Engineer: How does a helical minibinder grip a surface where greasy side chains lie among charged groups and exposed backbone? That is the problem posed by this site on bacterial single-stranded DNA-binding protein.

The target sequence is MLNRVILIGRLTRDPEVRFLPSGIQVTSLSIAVSRNFKDKNGEWREETSFFDIESYGKLAERVGSQLSKGYQILIEGSLRQDRWESSSGEKRSKVKIVADRIALLGKPGDRNTKSTSTDEDLDIPVEDFESDEDIPF

The 84-residue starting binder is GPEEEAYREFARRVAVARHRLFRFIVRMVRYMNRVGDDSYMGMPQRMAMEANRVAASGDPEAVARFERELAAAERELERLERQQ

Co-folded model of the target and the binder:
Amino acid sequence: MLNRVILIGRLTRDPEVRFLPSGIQVTSLSIAVSRNFKDKNGEWREETSFFDIESYGKLAERVGSQLSKGYQILIEGSLRQDRWESSSGEKRSKVKIVADRIALLGKPGDRNTKSTSTDEDLDIPVEDFESDEDIPF
Amino acid sequence: GPEEEAYREFARRVAVARHRLFRFIVRMVRYMNRVGDDSYMGMPQRMAMEANRVAASGDPEAVARFERELAAAERELERLERQQ
Repeated sequence: MLNRVILIGRLTRDPEVRFLPSGIQVTSLSIAVSRNFKDKNGEWREETSFFDIESYGKLAERVGSQLSKGYQILIEGSLRQDRWESSSGEKRSKVKIVADRIALLGKPGDRNTKSTSTDEDLDIPVEDFESDEDIPF
Repeated sequence: GPEEEAYREFARRVAVARHRLFRFIVRMVRYMNRVGDDSYMGMPQRMAMEANRVAASGDPEAVARFERELAAAERELERLERQQ
């Protein structure tokens, strides 16, 4: 079964960092993804969607320390649905993207500018990325 | 079985193409930001969405078309980079 996602978006806020009981770092990102389309009248419109991204381990460490609100990133990962019951017994669910790779594409106001757009360190090499499919607790 | 082997080959080909696309998108967006050229502003996102469609299709012809499009985009980026 295929479950892969590639997205380009901008951080809506600074990363949130936390740690699992195992000591593994988790970094959560919220990104805005925009698309442009032409409506029936021939006028360009913009639609923005928001996605929750989680990263783990070495990737989480890098993105948690190096990304900030407004940064544009490329994400490759997979969809995961979390389900639980609230204290009142209500069934809850949330869809997130678990990132395998993240690359920094640019910062706010980064047009025709400096080396910040060349930070390839955020494109974590496969050899440094653990291919653990399970989510640690 | 022959059907399982064909799907494995399709999936492998898609994975390779996605990895190539990831690297291309990084290079292309960084180029656009560096030189202030937004002539290609929508292309990286459109190609990412097309890669998802191709992966879901199970169609080797769709993969082949995508590979050709990606190769052409890579050549154009190399041409642009040489002019800098």

Analyst: All structures and outcomes here are computed predictions, and real binding may differ. At the start, the binder's first helix lays Phe22, Ile25, Val26 and Val29 across target strands bearing Ile8, Leu74, Ala103 and Leu105. Its second helix reaches target Leu2 and Ile6. Each round builds on the best design so far, the parent sequence.

Engineer: What does I25V+Q45N do to the binder?

Analyst: Predicted binding is weaker. Binder Ile25 rests against target Ile8 and Leu74, while binder Gln45 only grazes the target. With both shortened, there is no reliable placement, so neither replacement can be singled out.

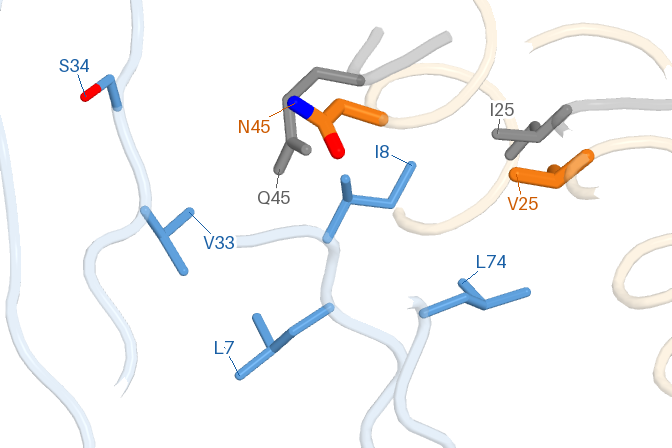
The I25V+Q45N sites, with old side chains in gray, new ones in orange and target residues, including Ile8, Ser34 and Leu74, in blue. Only one of the repeated predictions is pictured each time, with dashes for its possible hydrogen bonds; the text follows the consensus of the predictions, so the two can differ.

Engineer: What about L21Y+I25L?

Analyst: That is a predicted loss too. Binder Leu21 lightly brushes target Ile6, and tyrosine adds bulk there, while leucine rebranches the side chain facing target Ile8 and Leu74. Either might spoil the fit, but the variant's position is too uncertain to tell.

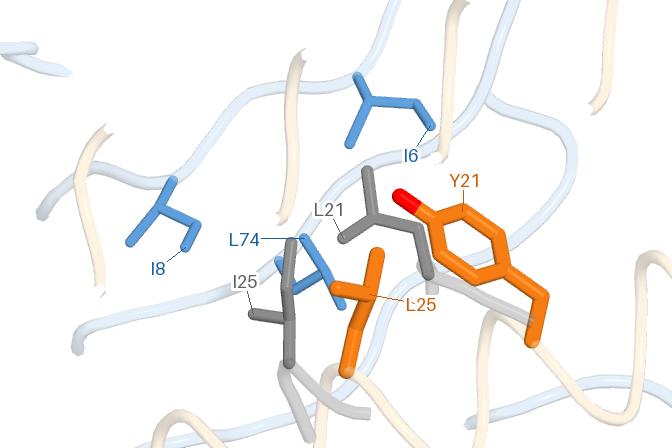
L21Y+I25L beside target Ile6, Ile8 and Leu74.

Engineer: How does V35T+M49F fare?

Analyst: It gives a large predicted gain and becomes the parent sequence. Binder Val35 only skims target Asn112, and neither Thr35 nor the old or new residue at binder position 49 holds a steady contact. The binder shifts, however: its Val14, Leu21 and Ile25 settle against target Leu2, Ile6 and Leu105 respectively, while its Ala48 eases away from Ile6. That nonpolar packing may explain the gain, though which replacement causes it is unclear.

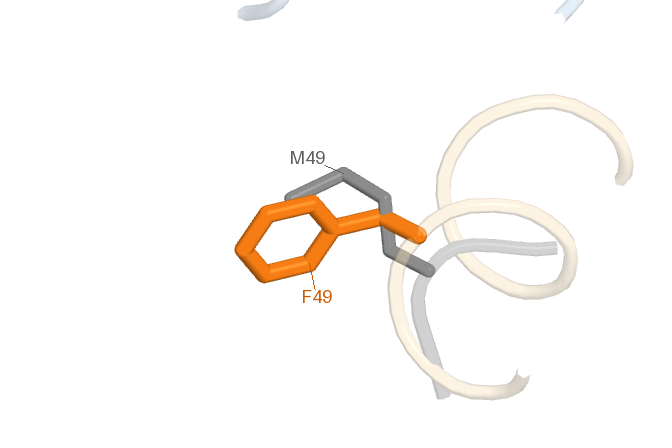
M49F, with no target residue near enough to draw.

Engineer: And N33Y?

Analyst: Binding is predicted to weaken. Binder Asn33 hydrogen-bonds to the backbone of target Leu105, whereas tyrosine lies against target Leu105, Gly106, Asp110 and Arg111. Covering this largely polar stretch apparently does not repay the lost bond.

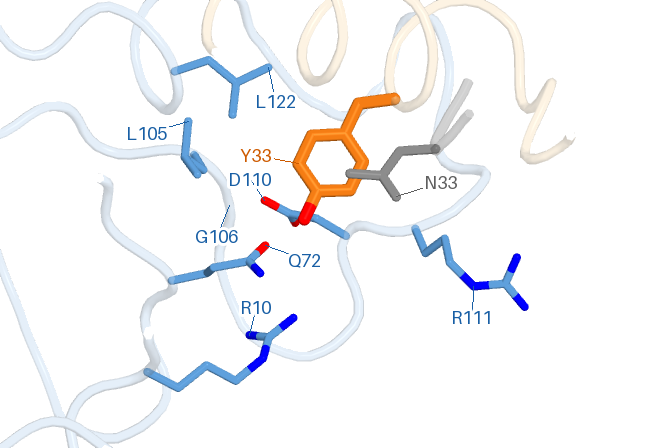
N33Y among target residues including Leu105, Gly106, Asp110 and Arg111.

Engineer: What comes of A11G+A48V?

Analyst: A predicted loss. Binder Val48 meets target Ile6 more fully than alanine does, but the binder moves. Despite new hydrogen bonds elsewhere, its Val14 and Leu21 leave target Leu2 and Ile6. Binder position 11 has no steady contact either way, though glycine could loosen the helix.

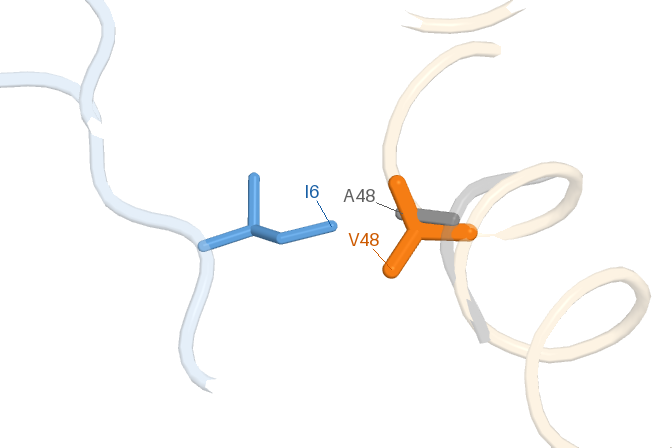
A48V near target Ile6, with the old binder laid onto the new pose.

Engineer: What does F10Y do?

Analyst: It weakens predicted binding. Binder Phe10 just reaches target Leu2, and tyrosine finds no lasting partner. Binder Val14, Leu21 and Ile25 lose nonpolar contacts, although its Arg18 and Ala48 pick up target Ile6. The hydroxyl may be unwelcome beside a leucine.

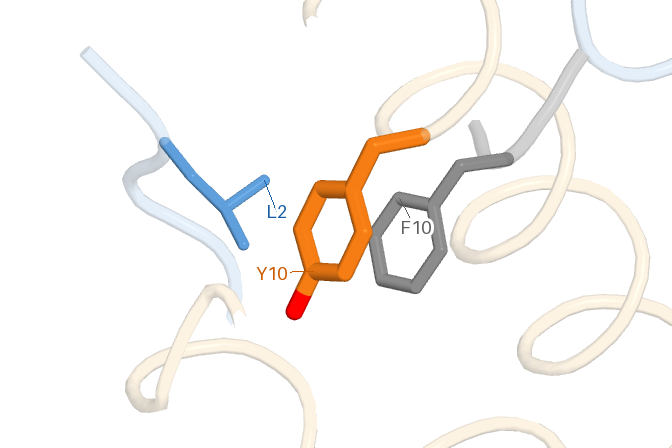
F10Y next to target Leu2.

Engineer: And the reverse exchange nearby, Y7F?

Analyst: Predicted binding is stronger, and Phe7 joins the parent sequence. Binder Tyr7 only grazes target Met1 and Leu2, while phenylalanine sits against Met1. Removing the hydroxyl probably suits the ring to the target's greasy amino terminus.

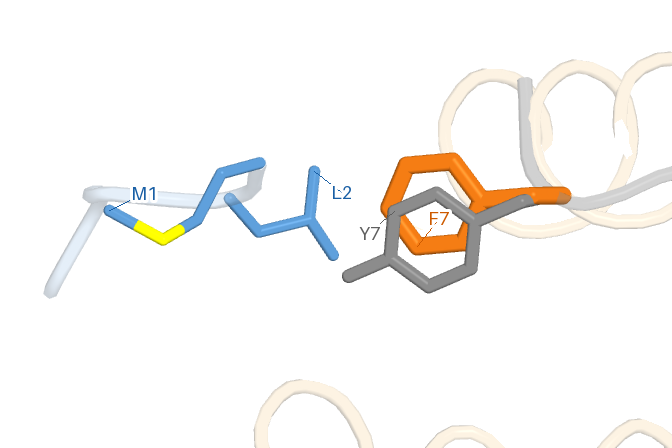
Y7F near target Met1 and Leu2, with the old binder laid onto the new pose.

Engineer: What happens with Q45N alone?

Analyst: There is a large predicted loss. In the current parent sequence, Gln45 hydrogen-bonds to the backbone of target Ile8 and Ser34 and also leans on Ile8. Asparagine, one carbon shorter, keeps only the Ser34 bond, suggesting that reach matters. Binder Arg18 also loses its packing against target Glu76.

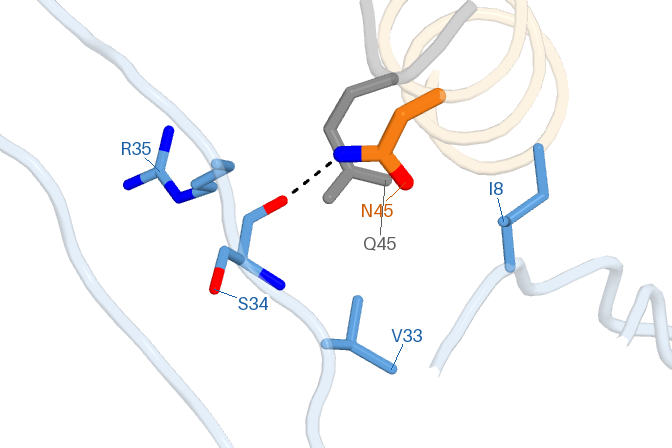
Q45N with target Ile8, Val33, Ser34 and Arg35.

Engineer: And Q45W at the same position?

Analyst: Predicted binding is much weaker, with no dependable arrangement of the complex. The bulky, rigid indole probably cannot fit where glutamine meets target Ile8 and Ser34.

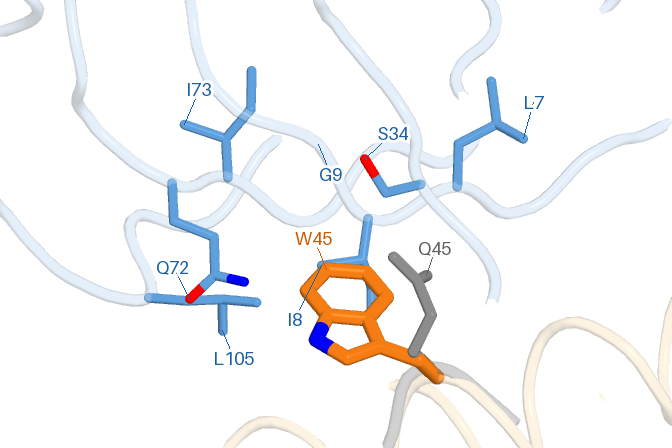
Q45W laid onto the earlier design's pose, near target Ile8, Ser34 and Gln72.

Engineer: How does the round with V29Y+N33W go?

Analyst: It ends in a predicted loss. Binder Tyr29 retains valine's contact with target Leu105 and adds a hydrogen bond to target Gln72. Binder Trp33 meets target Asp110 but gives up asparagine's bond to the Leu105 backbone. That echoes N33Y, although this pair does not isolate the cause.

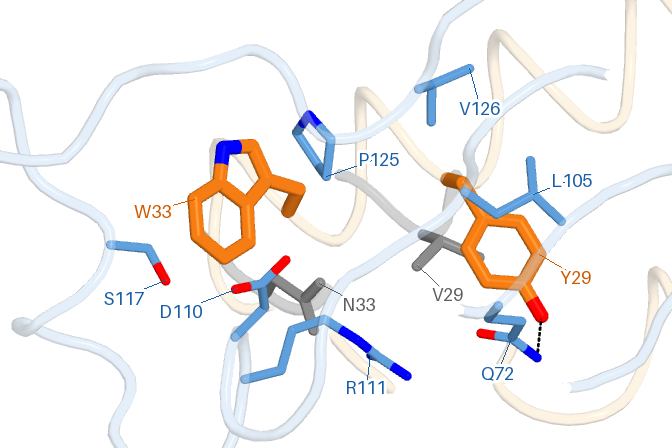
V29Y+N33W among target residues including Gln72, Leu105 and Asp110.

Engineer: What about F7I+V16I?

Analyst: Predicted binding falls sharply. Isoleucine at binder position 7 loses the ring's contact with target Met1, and binder Phe22 comes off target Ile6. Binder position 16 has no steady contact before or after, so F7I is the likelier cause, though that is an inference.

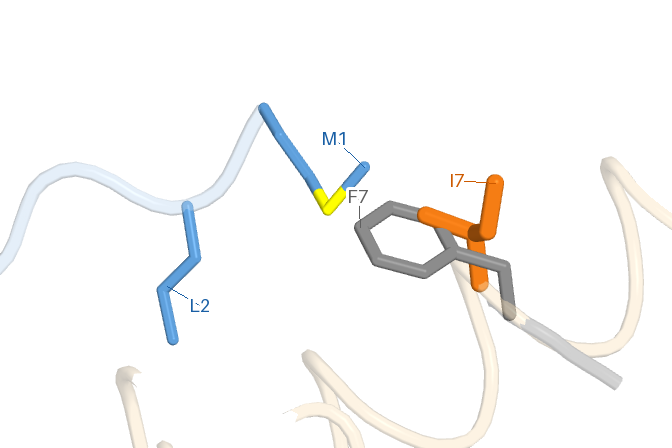
F7I beside target Met1 and Leu2.

Engineer: And T35V+Q45E?

Analyst: Predicted binding is essentially unchanged, so the parent sequence stays. Binder position 35 loses only a glancing touch with target Lys114. Binder Glu45 gives up the backbone bonds but still lies against target Ile8 and hydrogen-bonds to target Gln72. Glutamate matches glutamine in length, so reaching Ile8 and finding a polar partner may matter more than which partner it is.

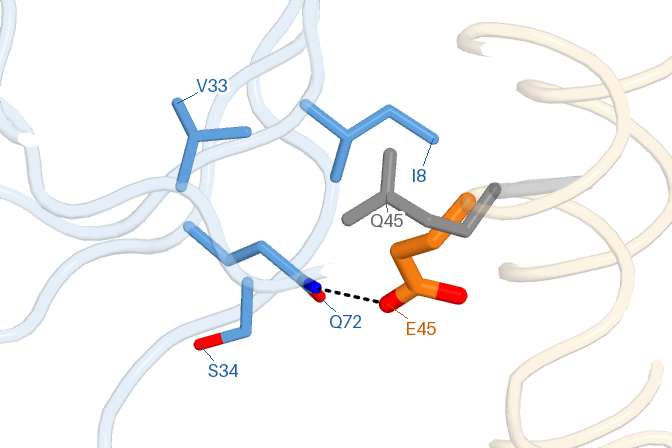
Q45E with target Ile8, Val33, Ser34 and Gln72.

Engineer: What follows from I25F+R30K?

Analyst: A large predicted loss, leaving the binder without a trustworthy placement. Its Ile25 ordinarily nestles among target Ile8, Leu74 and Leu105, where a phenyl ring may be too big. Binder Arg30 lies against target Asp123, so that replacement could contribute even though lysine keeps the charge.

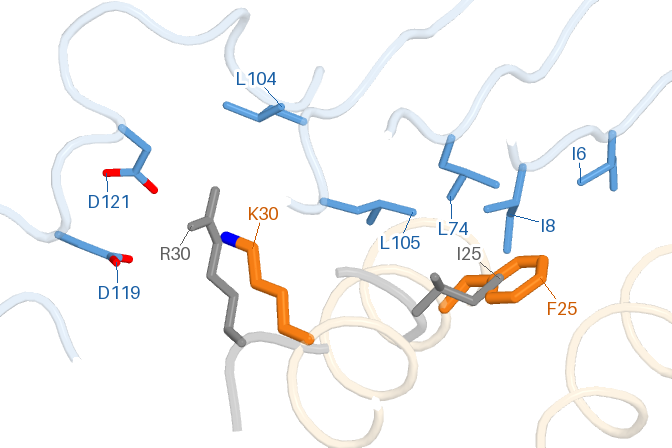
I25F+R30K with target residues including Ile8, Leu74, Leu105 and Asp121.

Engineer: What does V26D do?

Analyst: It makes predicted binding far weaker, and no clear docking emerges. Binder Val26 only lightly touches target Leu74, Ala103, Leu105 and Asp123. Aspartate would put a negative charge beside nonpolar groups and another acid, which is probably costly even where contact is light.

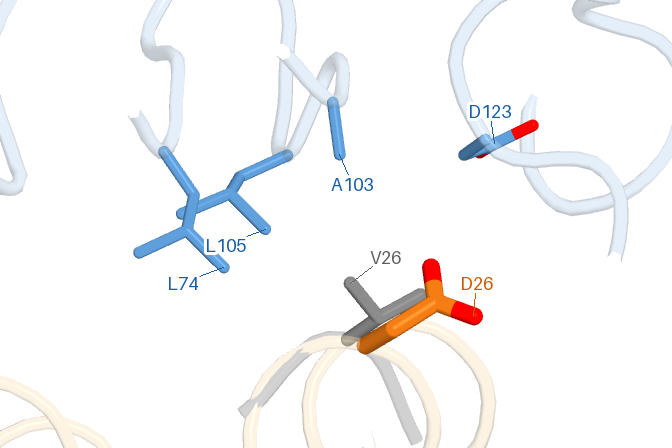
V26D laid onto the earlier design's pose, near target Leu74, Ala103, Leu105 and Asp123.

Engineer: How about F22W+N33V?

Analyst: The predicted loss is large. Binder Phe22 spans target Ile6, Leu74, Glu76, Arg101 and Ala103. Tryptophan trades Ile6 for target Ile102, and the binder sits differently altogether. Binder Val33 merely skims target Gln72, without asparagine's backbone bond. Both the larger ring and the missing bond may contribute.

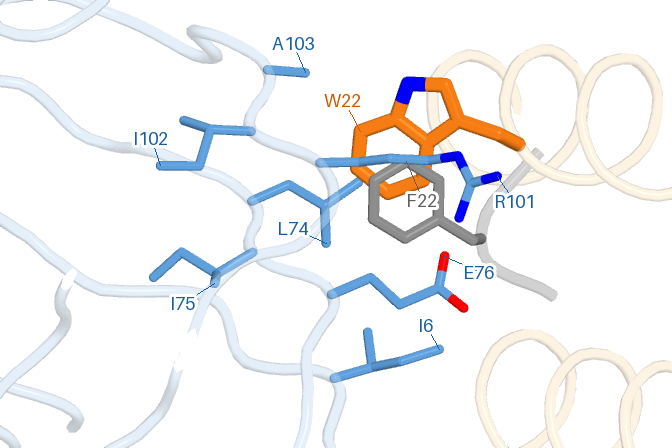
F22W among target residues including Ile6, Leu74, Glu76 and Arg101.

Engineer: And F49R+A51I on the second helix?

Analyst: Binding is expected to be much weaker. Binder Phe49 by now rests against target Arg35, and arginine hardly touches it, plausibly because like charges repel. Binder position 51 only brushes target Ile6 either way. Elsewhere, binder Phe7 and Leu21 lose target Met1 and Ile6, and binder Arg18 loses its salt bridge to target Glu76.

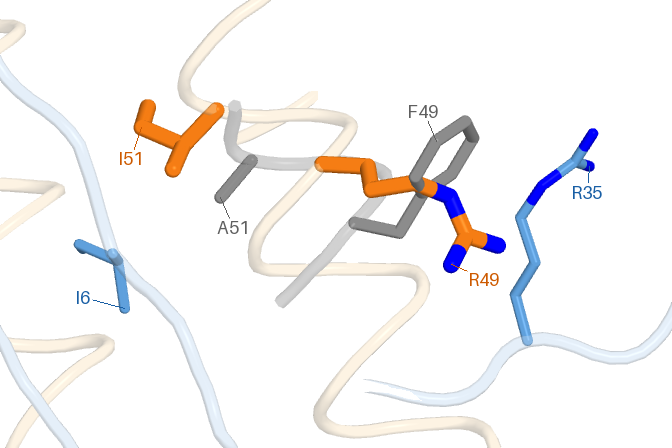
F49R+A51I with target Ile6 and Arg35.

Engineer: What is the result of F7I+I25Q?

Analyst: A steep predicted loss, with no convincing bound arrangement. The pair removes the ring that meets target Met1 and puts a polar amide where isoleucine meets target Ile8, Leu74 and Leu105. Each could undermine a hydrophobic contact.

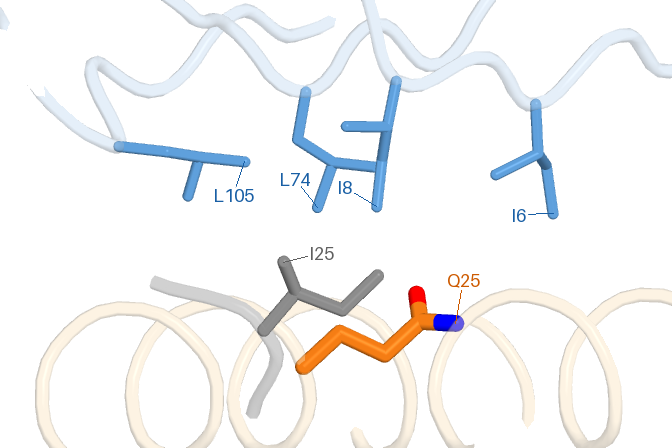
I25Q with target Ile6, Ile8, Leu74 and Leu105.

Engineer: What about R18F+H19R?

Analyst: Predicted binding is stronger, and both replacements enter the parent sequence. Binder Arg18 forms a salt bridge with target Glu76 but sits near the like charge of target Arg4. Phenylalanine gives up that bridge, keeps contact with target Arg4, Ile6 and Glu76, and adds Val5. Binder Arg19 lies against target Arg101 despite their like charges, losing histidine's hydrogen bond there and its contact with target Phe129. Binder Phe22 also gains target Ile102. Broader packing and less repulsion at position 18 may explain the gain, but neither replacement appears alone.

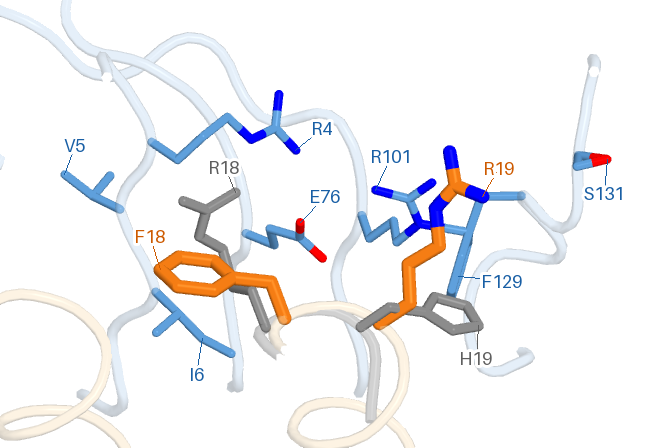
R18F+H19R with target residues including Arg4, Val5, Ile6, Glu76 and Arg101.

Engineer: And R8L+N52L?

Analyst: Predicted binding is far weaker, and the binder's position becomes uncertain. Its Arg8 has no steady target partner, but its Asn52 touches target Ile6 and hydrogen-bonds to that residue's backbone. Leucine's side chain cannot make that bond, which is the likelier explanation.

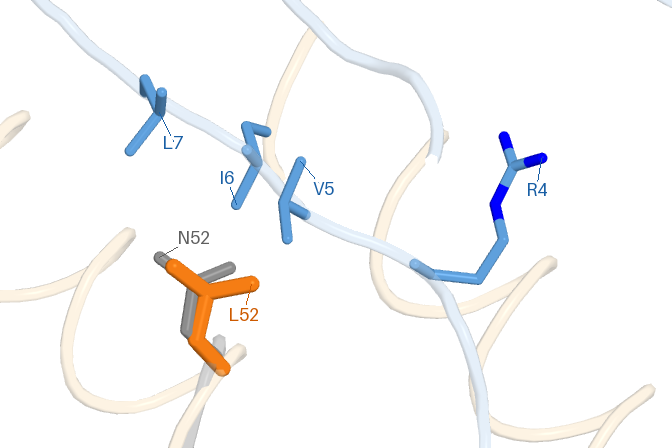
N52L laid onto the earlier design's pose, near target Arg4, Val5, Ile6 and Leu7.

Engineer: Which design comes out best overall?

Analyst: The one carrying Y7F+R18F+H19R+V35T+M49F. Its predicted binding is far stronger than the starting binder's, and its modelled interface is confident.

Its sequence is GPEEEAFREFARRVAVAFRRLFRFIVRMVRYMNRTGDDSYMGMPQRMAFEANRVAASGDPEAVARFERELAAAERELERLERQQ

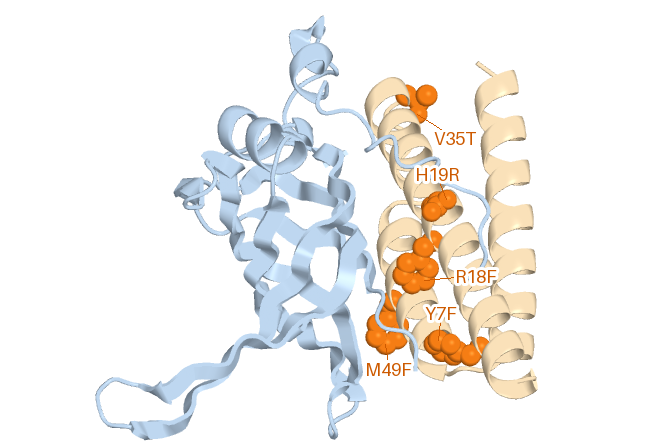
The whole final complex, with the target pale blue, the binder pale orange and side chains that differ from the start as orange spheres.

Engineer: So what does this target want from a binder?

Analyst: The predictions favor a long nonpolar helix face supported by well-placed polar side chains. Binder Phe7, Phe10, Ala11 and Val14 cover the target's Met1 and Leu2 end, with phenylalanine preferred to tyrosine at 7 and 10. Binder Phe18, Leu21 and Phe22 gather around target Ile6, and binder Ile25 and Val29 cover the patch formed by target Ile8, Leu74 and Leu105. On the binder's second helix, the predictions favor a polar side chain of glutamine's length at 45 and, less certainly, asparagine at 52 to bond with the target's backbone. Binder Thr35 with Phe49, and Phe18 with Arg19, are supported only as pairs.

They argue against aspartate at binder position 26, asparagine or tryptophan at 45, and trading Asn33 for a large ring. Changing binder Ile25, enlarging Phe22 or putting arginine at 49 also looks unfavorable, though each of those predicted losses comes with a second replacement.